The SCP domain-containing protein from Nematostella vectensis poses a mixed chemical problem. Its site combines greasy helical side chains with exposed aromatic rings and charges of both signs, so a binder must cover hydrocarbon without stranding polar groups. All structures and outcomes here were computed, not measured.

Target: MPPLKWDLGLQQAAETWVQHLHATRKLFADPNNKNMGESRYFNTSKSRKYLCVAAVDSWYFQIDKYAKRGYCSRPPYHGDYSIADFVQLMWKNTKDVGIAISGDYVVARFAPRGNIPGQVAANVNCPLLP

Starting nanobody: EVQLVESGGGLVQTGDSLRLSCAASGSSFDLWTLAWFRQAPGKQRELVARVLADGSTNYADFAKVRFTISRDTAKQTVYLQMSSLRPEDTAVYYCAVRYLIEHYWGQGTQVTVSS

Backbone model:
Amino acid sequence: MPPLKWDLGLQQAAETWVQHLHATRKLFADPNNKNMGESRYFNTSKSRKYLCVAAVDSWYFQIDKYAKRGYCSRPPYHGDYSIADFVQLMWKNTKDVGIAISGDYVVARFAPRGNIPGQVAANVNCPLLP
Amino acid sequence: EVQLVESGGGLVQTGDSLRLSCAASGSSFDLWTLAWFRQAPGKQRELVARVLADGSTNYADFAKVRFTISRDTAKQTVYLQMSSLRPEDTAVYYCAVRYLIEHYWGQGTQVTVSS
């Protein structure tokens, strides 16, 4: 997989939303986001030392559910909420990312957005990744 | 850029022990997930063991009792201690790392276990 490139516009979009999540103390999708991939994380650990790594790991390790459902062999039409973050993270056509943190909240924005119905098989392979 | 160099492979006999080493270069080593994979002839590459940044580990079933993964952050090195080796452990062993969504592989080191 080619590496994602940091995008300041995506970071600014993530910053706006993560500040809203922090202020409202609620973890939910941005209802006004029409065109970006979005992943969200709330830290329940006592430490914020590895907050960004913990967020990405929480999205990546949805692969456990994805694999258990047999999707590594037979990709689904669409990733549901419980695997959508993994599907977006691995999305071959996504090129850019921006991540923002406020308090214990993390938001990532991705472009072009992934998890498009009917395109999972073309964009997501189960990785042999640590 | 991250570079990984495995060493310590070789020809050993059934029952022997062997320690594989992987020297890594790059910043943020303490944040990486570090892993060993192996690939036997005609088979798919498979996880042997991994250690996450928080120190937690995962092992494949065949490795749980006989193999130990560890890291030395000061030396930027990850180890695989293998004991009670069997002919079915014969494979090329690969060091691998992941940082966020980026991942890197070593060239591999051959381990051959004779009867």
């Amino acid at each position: 997989m080619p590496p994602l490139k940091w995008d300041l516009g995506l970071q600014q979009a993530a910053e706006t939303w993560v500040q809203h999540l922090h202020a409202t103390r609620k973890l939910f999708a941005d209802p006004n986001n029409k065109n970006m991939g979005e992943s969200r994380y709330f830290n329940t650990s006592k430490s914020r030392k590895y907050l960004c790594v913990a967020a990405v790991d929480s999205w990546y390790f949805q692969i456990d559910k994805y694999a258990k459902r047999g999707y590594c062999s037979r990709p689904p039409y669409h990733g549901d909420y419980s695997i959508a973050d993994f599907v977006q993270l691995m999305w071959k056509n996504t090129k850019d990312v921006g991540i923002a943190i406020s308090g214990d909240y993390v938001v990532a924005r991705f472009a072009p957005r992934g998890n498009i119905p009917g395109q999972v098989a073309a964009n997501v392979n189960c990785p042999l990744l640590p | 850029e991250v570079q990984l160099v495995e060493s310590g492979g070789g020809l050993v006999q059934t029952g022997d022990s062997l320690r594989l080493s992987c020297a890594a270069s790059g910043s943020s080593f303490d944040l990486w997930t570090l892993a060993w994979f192996r690939q036997a002839p005609g088979k798919q590459r498979e996880l042997v063991a991994r250690v996450l940044a928080d120190g937690s580990t995962n092992y494949a079933d065949f490795a749980k009792v006989r193999f130990t993964i560890s890291r030395d952050t000061a030396k930027q090195t990850v180890y695989l201690q293998m004991s009670s080796l069997r002919p079915e452990d014969t494979a090329v062993y690969y060091c691998a790392v992941r940082y966020l969504i980026e991942h890197y592989w070593g060239q591999g080191t051959q381990v051959t276990v004779s009867s």

Numbering runs sequentially along each chain, without an antibody scheme. Substitutions always refer to the binder.

## Variant 1: T33V, A35V

Thr33 and Ala35, in CDR1, both rested on the target's terminal Pro130. The predicted verdict on two valines was unchanged binding, so the starting design remained the current lead. Val33 met target Phe61, Val35 had no steady partner, and binder His103 hydrogen-bonded to target Tyr60, perhaps offsetting the lost proline contacts.

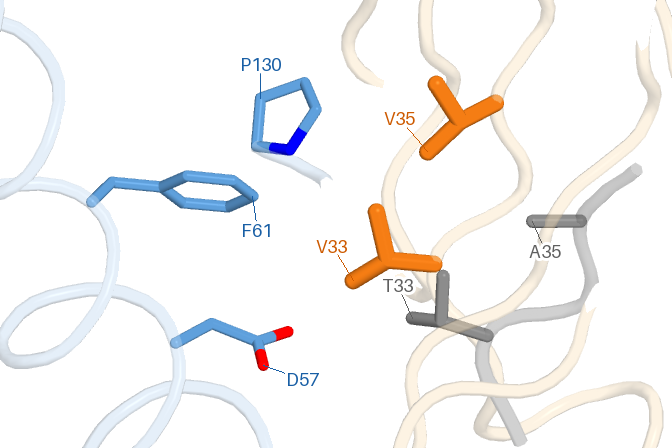
T33V and A35V with target Asp57, Phe61 and Pro130 (old side chains gray, new orange, target blue). Here and below, any dashes link polar atoms that lie close in one sampled model; only those that persist from model to model count as bonds in the text.

## Variant 2: R50K, E102D

Binder Arg50, in CDR2, touched target Pro130, while Glu102, in CDR3, had no steady contact. The modelled complex held about as tightly as the current lead. Both charges were conserved, lysine still reached the proline, and aspartate stayed unengaged.

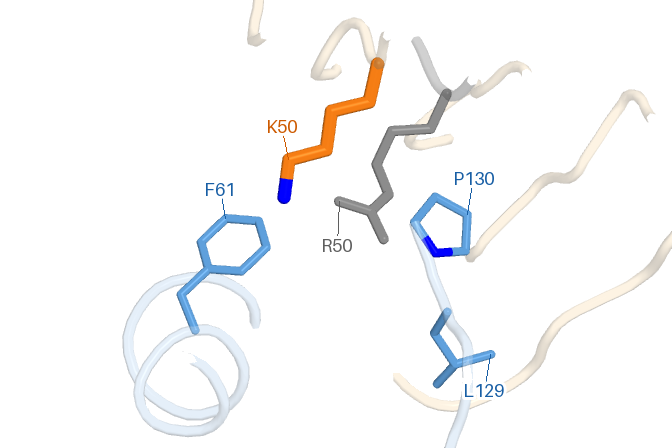
R50K with target Phe61, Leu129 and Pro130.

## Variant 3: L31I, R50V

Binder Leu31, in CDR1, lay against target Tyr50, and Arg50 against target Pro130. This variant was predicted to be a worse binder than the current lead. No reliable pose emerged, leaving the cause open.

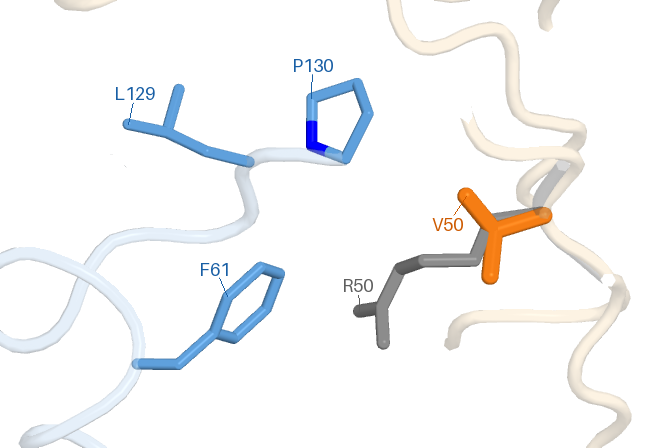
R50V overlaid on the earlier pose, with target Phe61, Leu129 and Pro130.

## Variant 4: L31R, T33S

These substitutions replaced the residues touching target Tyr50 and Pro130, respectively. The binder roughly matched the current lead in predicted affinity. Arg31 still lay on the tyrosine, plausibly through its hydrocarbon stem, and binder Asp30 hydrogen-bonded to it. Ser33 met target Phe61.

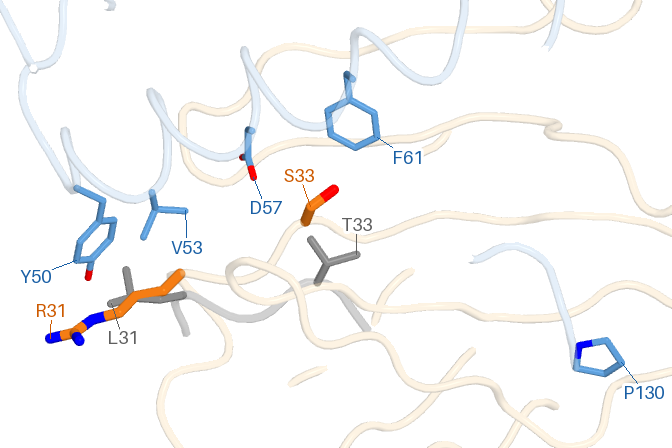
L31R and T33S with target Tyr50, Val53, Asp57, Phe61 and Pro130.

## Variant 5: R50P, L52A

In CDR2, Arg50 contacted target Pro130 and Leu52 covered target Phe61. In silico, this pair looked like a major downgrade, with no dependable pose. Proline may have distorted the backbone, or alanine may have left the ring uncovered.

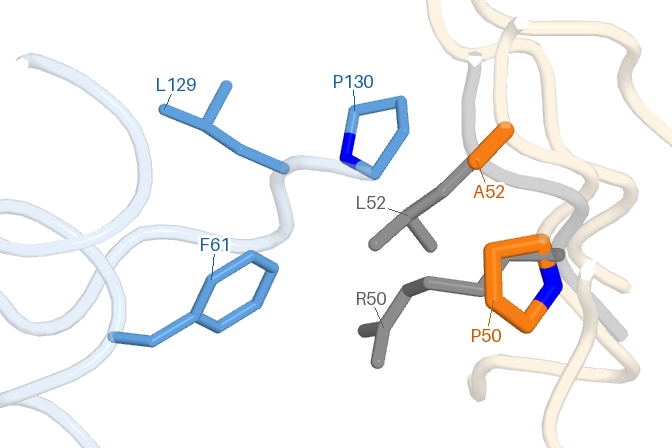
R50P and L52A overlaid on the earlier pose, with target Phe61, Leu129 and Pro130.

## Variant 6: A35G, A96I

Binder Ala35 and Ala96, the latter at the base of CDR3, both touched target Pro130. With these substitutions, predicted association improved, and this became the current lead.

Neither new residue touched the target steadily, suggesting an indirect effect. Other contacts with Pro130 fell away, while binder Thr33 reached target Asp57 and Phe61, and framework Gln44 hydrogen-bonded to target Ser73.

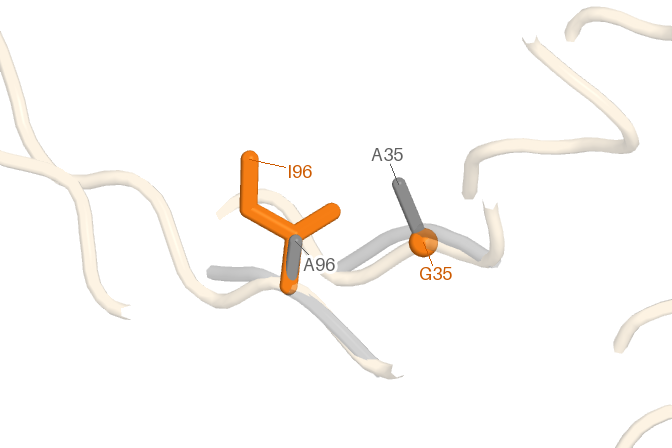
A35G and A96I, with the old binder overlaid on the new pose and no target residue close enough to draw.

## Variant 7: A53S, L100V

Ala53, in CDR2, touched target Tyr50, and Leu100, in CDR3, sat on target Val53 and Val56. The computed verdict was reduced binding. Both replacements only grazed the target, and binder Asp54 lost target Tyr50. Valine was probably too short for the hydrophobic patch, though serine may have shared the blame.

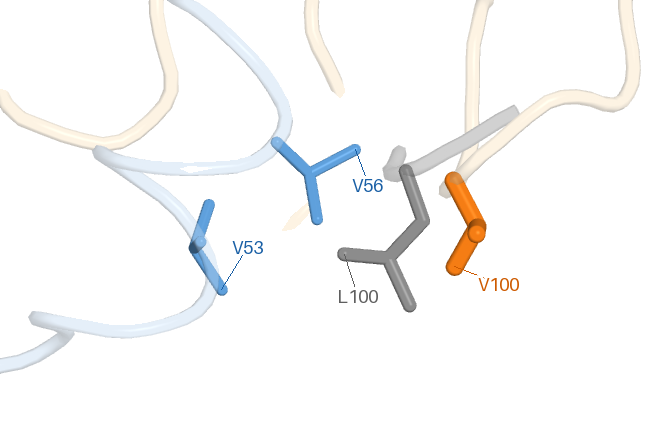
L100V with target Val53 and Val56.

## Variant 8: D30E, L31Y

In CDR1, Asp30 brushed target Tyr50 and Leu31 leaned on it. The new complex was predicted to bind more tightly, making it the current lead. Glu30 formed a salt bridge with target Lys49, probably helped by its extra carbon, while Tyr31 set a ring against target Tyr50. Either could have contributed.

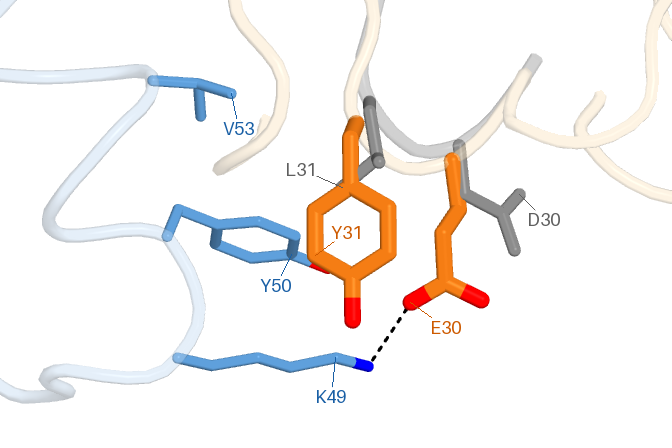
L31Y and D30E with target Lys49, Tyr50 and Val53.

## Variant 9: R50N, I101R

Binder Arg50 by now lay on target Phe61 and paired with Asp64, while Ile101, in CDR3, touched target Leu4 and Leu89. This variant was a worse binder in the predictions.

The pose shifted, with Asn50 moving to target Pro130. Arg101 added target Met1, Met90 and backbone hydrogen bonds, but these may not have repaid the lost salt bridge and the cost of placing charge among hydrophobic residues.

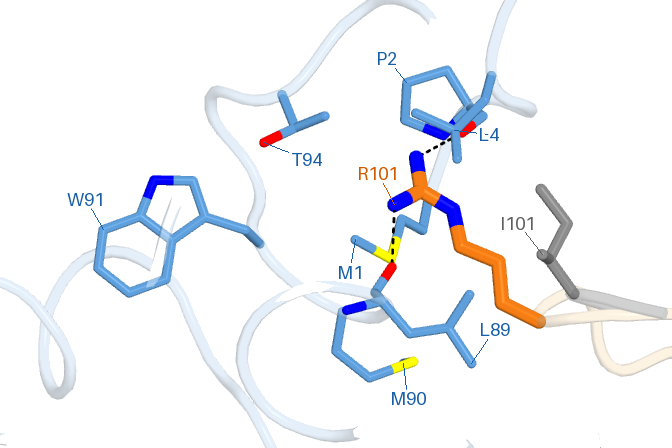
I101R with target Met1, Pro2, Leu4, Leu89, Met90, Trp91 and Thr94.

## Variant 10: A53E, L100W

Binder Ala53 rested on target Tyr50, and Leu100 on target Val53 and Val56. The variant was predicted to outbind the current lead, and replaced it.

Trp100 spanned target Leu4, Val56 and Ile99, a nonpolar patch that likely suited its broad ring. Glu53 paired with target Arg48 despite nearing the like-charged Asp57, and binder Asp54 hydrogen-bonded to target Ser47. The binder's Glu30 salt bridge and Thr33 hydrogen bond disappeared.

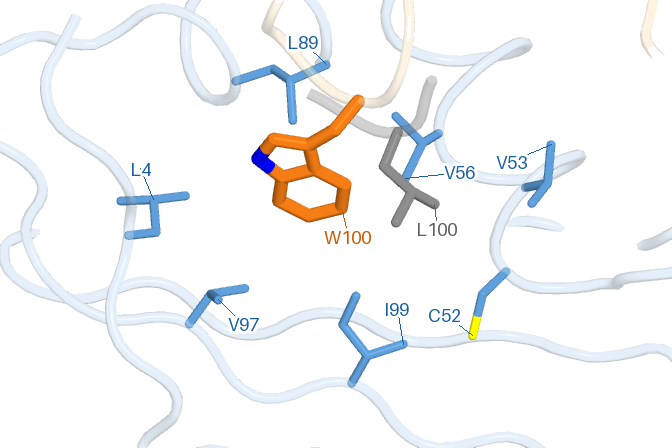
L100W with target Leu4, Cys52, Val53, Val56, Leu89, Val97 and Ile99.

## Variant 11: R50K, R98W

Both arginines combined a salt bridge with ring packing: Arg50 with target Asp64 and Phe61, and CDR3's Arg98 with target Asp57 and Tyr60. Computationally, this looked like a severe downgrade, and no credible pose emerged. Tryptophan could not replace the charge, making it the likelier cause, although Lys50 had been tolerated only with different contacts.

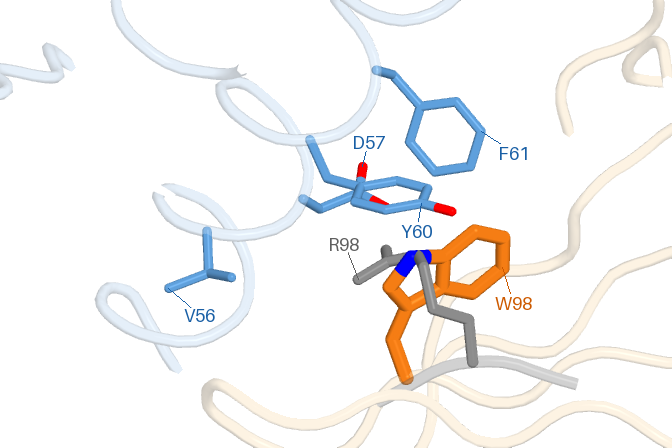
R98W with target Val56, Asp57, Tyr60 and Phe61.

## Variant 12: Y31F, I101V

Binder Tyr31 touched target Tyr50, and Ile101 touched target Met1 and Leu89. Predicted association seemed to hold, and the current lead stayed. Phe31 lost steady contact, while Val101 kept only Leu89. Binder Glu53 and Asp54 traded their polar contacts for packing on target Tyr50, perhaps compensating.

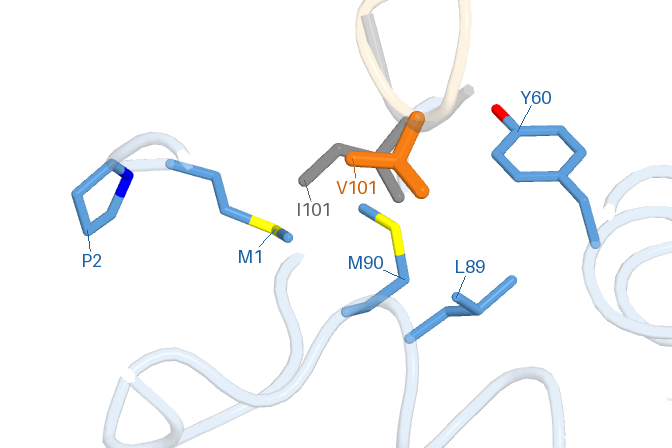
I101V with target Met1, Pro2, Tyr60, Leu89 and Met90.

## Variant 13: Y31G, R50E

Binder Tyr31 covered target Tyr50, while Arg50 engaged target Phe61 and Asp64. The predicted verdict was sharply reduced binding. The pose moved, Gly31 scarcely reached the target, and Glu50 sat near target Asp57. Replacing attraction with repulsion probably hurt, as might losing the ring.

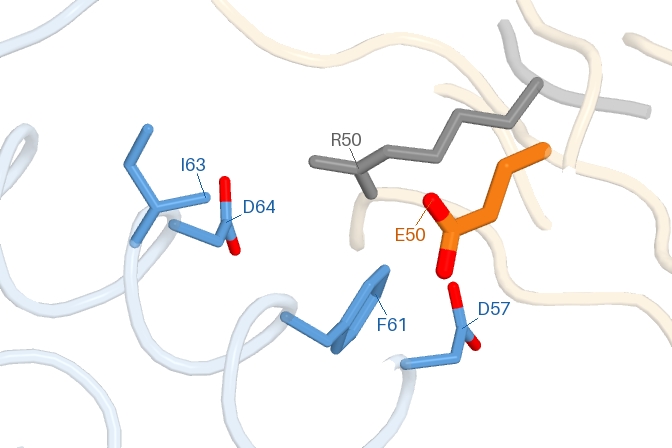
R50E with target Asp57, Phe61, Ile63 and Asp64.

## Variant 14: T33L, D54I

Binder Thr33 touched target Phe61, while CDR2's Asp54 hydrogen-bonded to target Ser47 and lay against Arg48. The modelled complex bound far less tightly than the current lead.

Leu33 kept Phe61, but Ile54, unable to hydrogen-bond through its side chain, moved to target Tyr50, and binder Glu53 lost its salt bridge. Variant 12 survived similar losses, so contacts alone did not explain the drop.

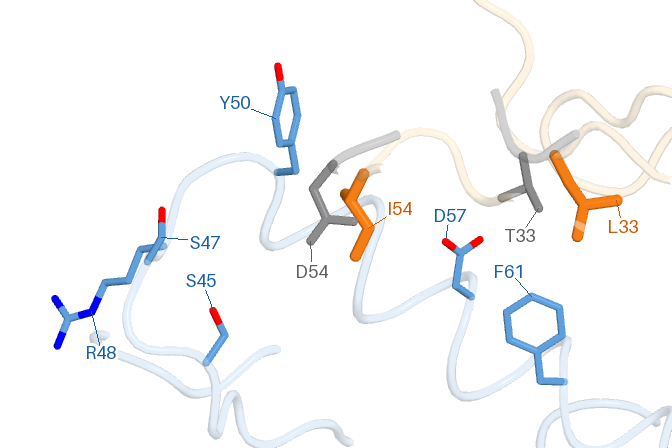
D54I and T33L with target Ser45, Ser47, Arg48, Tyr50, Asp57 and Phe61.

## Variant 15: R98K, Y99L

In CDR3, Arg98 engaged target Asp57 and Tyr60, and Tyr99 skimmed target Val53. This variant was expected to be a much worse binder. Lys98 kept the salt bridge, Leu99 had no steady partner, and CDR2 lost its polar links to target Ser47 and Arg48. Arginine's shape or tyrosine's support of the loop may have mattered beyond charge.

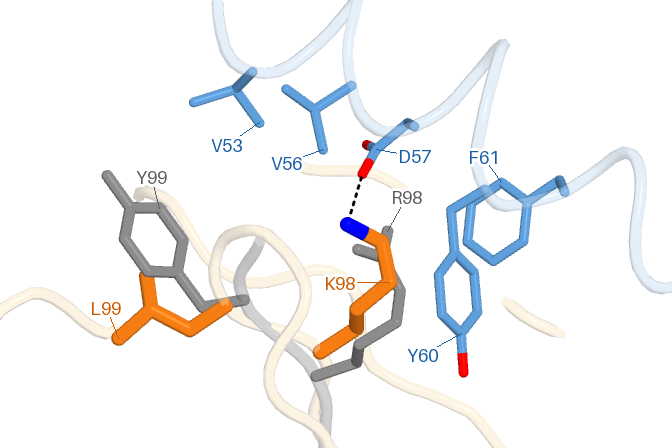
R98K and Y99L with target Val53, Val56, Asp57, Tyr60 and Phe61.

## Variant 16: D54E, H103K

Binder Asp54 hydrogen-bonded to target Ser47, while CDR3's His103 did so to target Tyr60 and touched Pro127. The variant fell far short of the current lead in predicted binding. Longer side chains may have missed both hydrogen bonds, but no trustworthy pose was available to check.

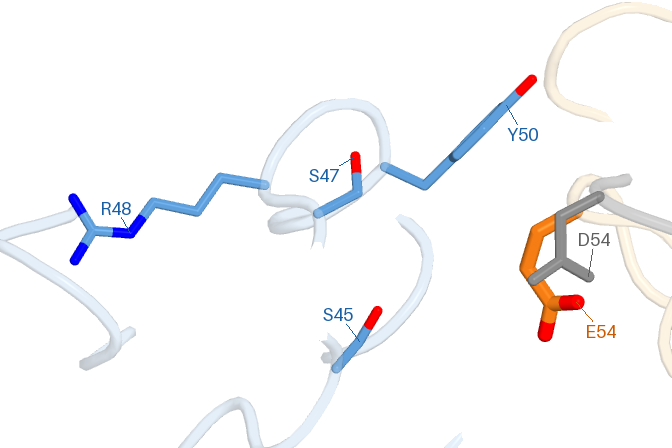
D54E with target Ser45, Ser47, Arg48 and Tyr50.

## Variant 17: W100L, H103P

Binder Trp100 covered target Leu4, Val56 and Ile99, and His103 engaged target Tyr60 and Pro127. In silico, the pair looked like a steep downgrade. Leu100 reached only Val56, Pro103 had no steady contact, and framework Trp105 lost its hydrogen bond to the target's Pro127 backbone. Reduced burial and a stiffened loop were both plausible causes.

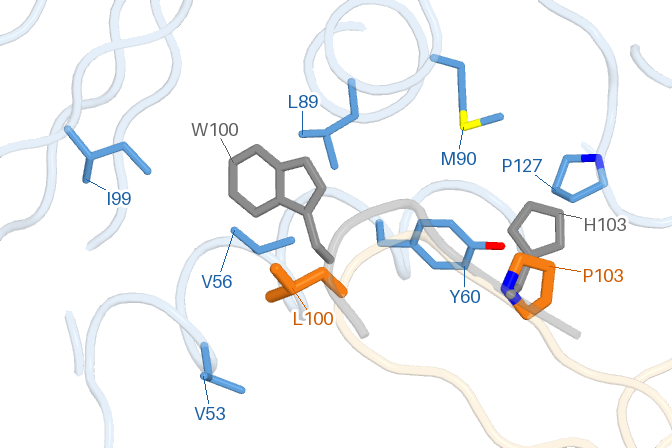
W100L and H103P with target Val53, Val56, Tyr60, Leu89, Met90, Ile99 and Pro127.

## What the predictions favored

Variant 10 was best overall, carrying D30E, L31Y, A35G, A53E, A96I and L100W. It had a confidently modelled interface and far better predicted binding than the start.

Final design: EVQLVESGGGLVQTGDSLRLSCAASGSSFEYWTLGWFRQAPGKQRELVARVLEDGSTNYADFAKVRFTISRDTAKQTVYLQMSSLRPEDTAVYYCIVRYWIEHYWGQGTQVTVSS

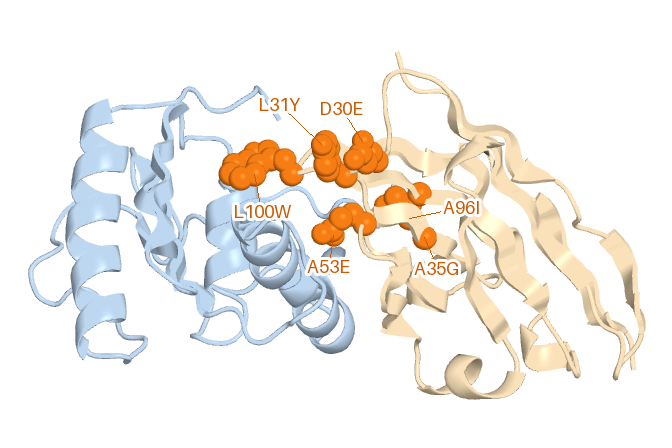
The final complex, with the target pale blue, the binder pale orange and substituted side chains as orange spheres.

Because substitutions came in pairs, individual preferences remained inferences. The predictions favored a large aromatic at binder position 100, over target Leu4, Val56 and Ile99, beside a modest hydrophobe at 101. They favored arginines at 50 and 98, pairing with target Asp64 and Asp57 while covering Phe61 and Tyr60.

Acidic residues at binder positions 53 and 54 suited the target's Ser47–Arg48 loop, and histidine at 103 suited target Tyr60. Binder Leu52 added packing on target Phe61, and framework residues covered target Leu128. Position 31 accepted several large side chains, and Gly35 with Ile96 seemed to help indirectly.

The predictions argued against shrinking position 100, removing or reversing the charge at 50, and putting proline at 50 or 103. They also cautioned against assuming that conservative swaps at 54 or 98 were safe.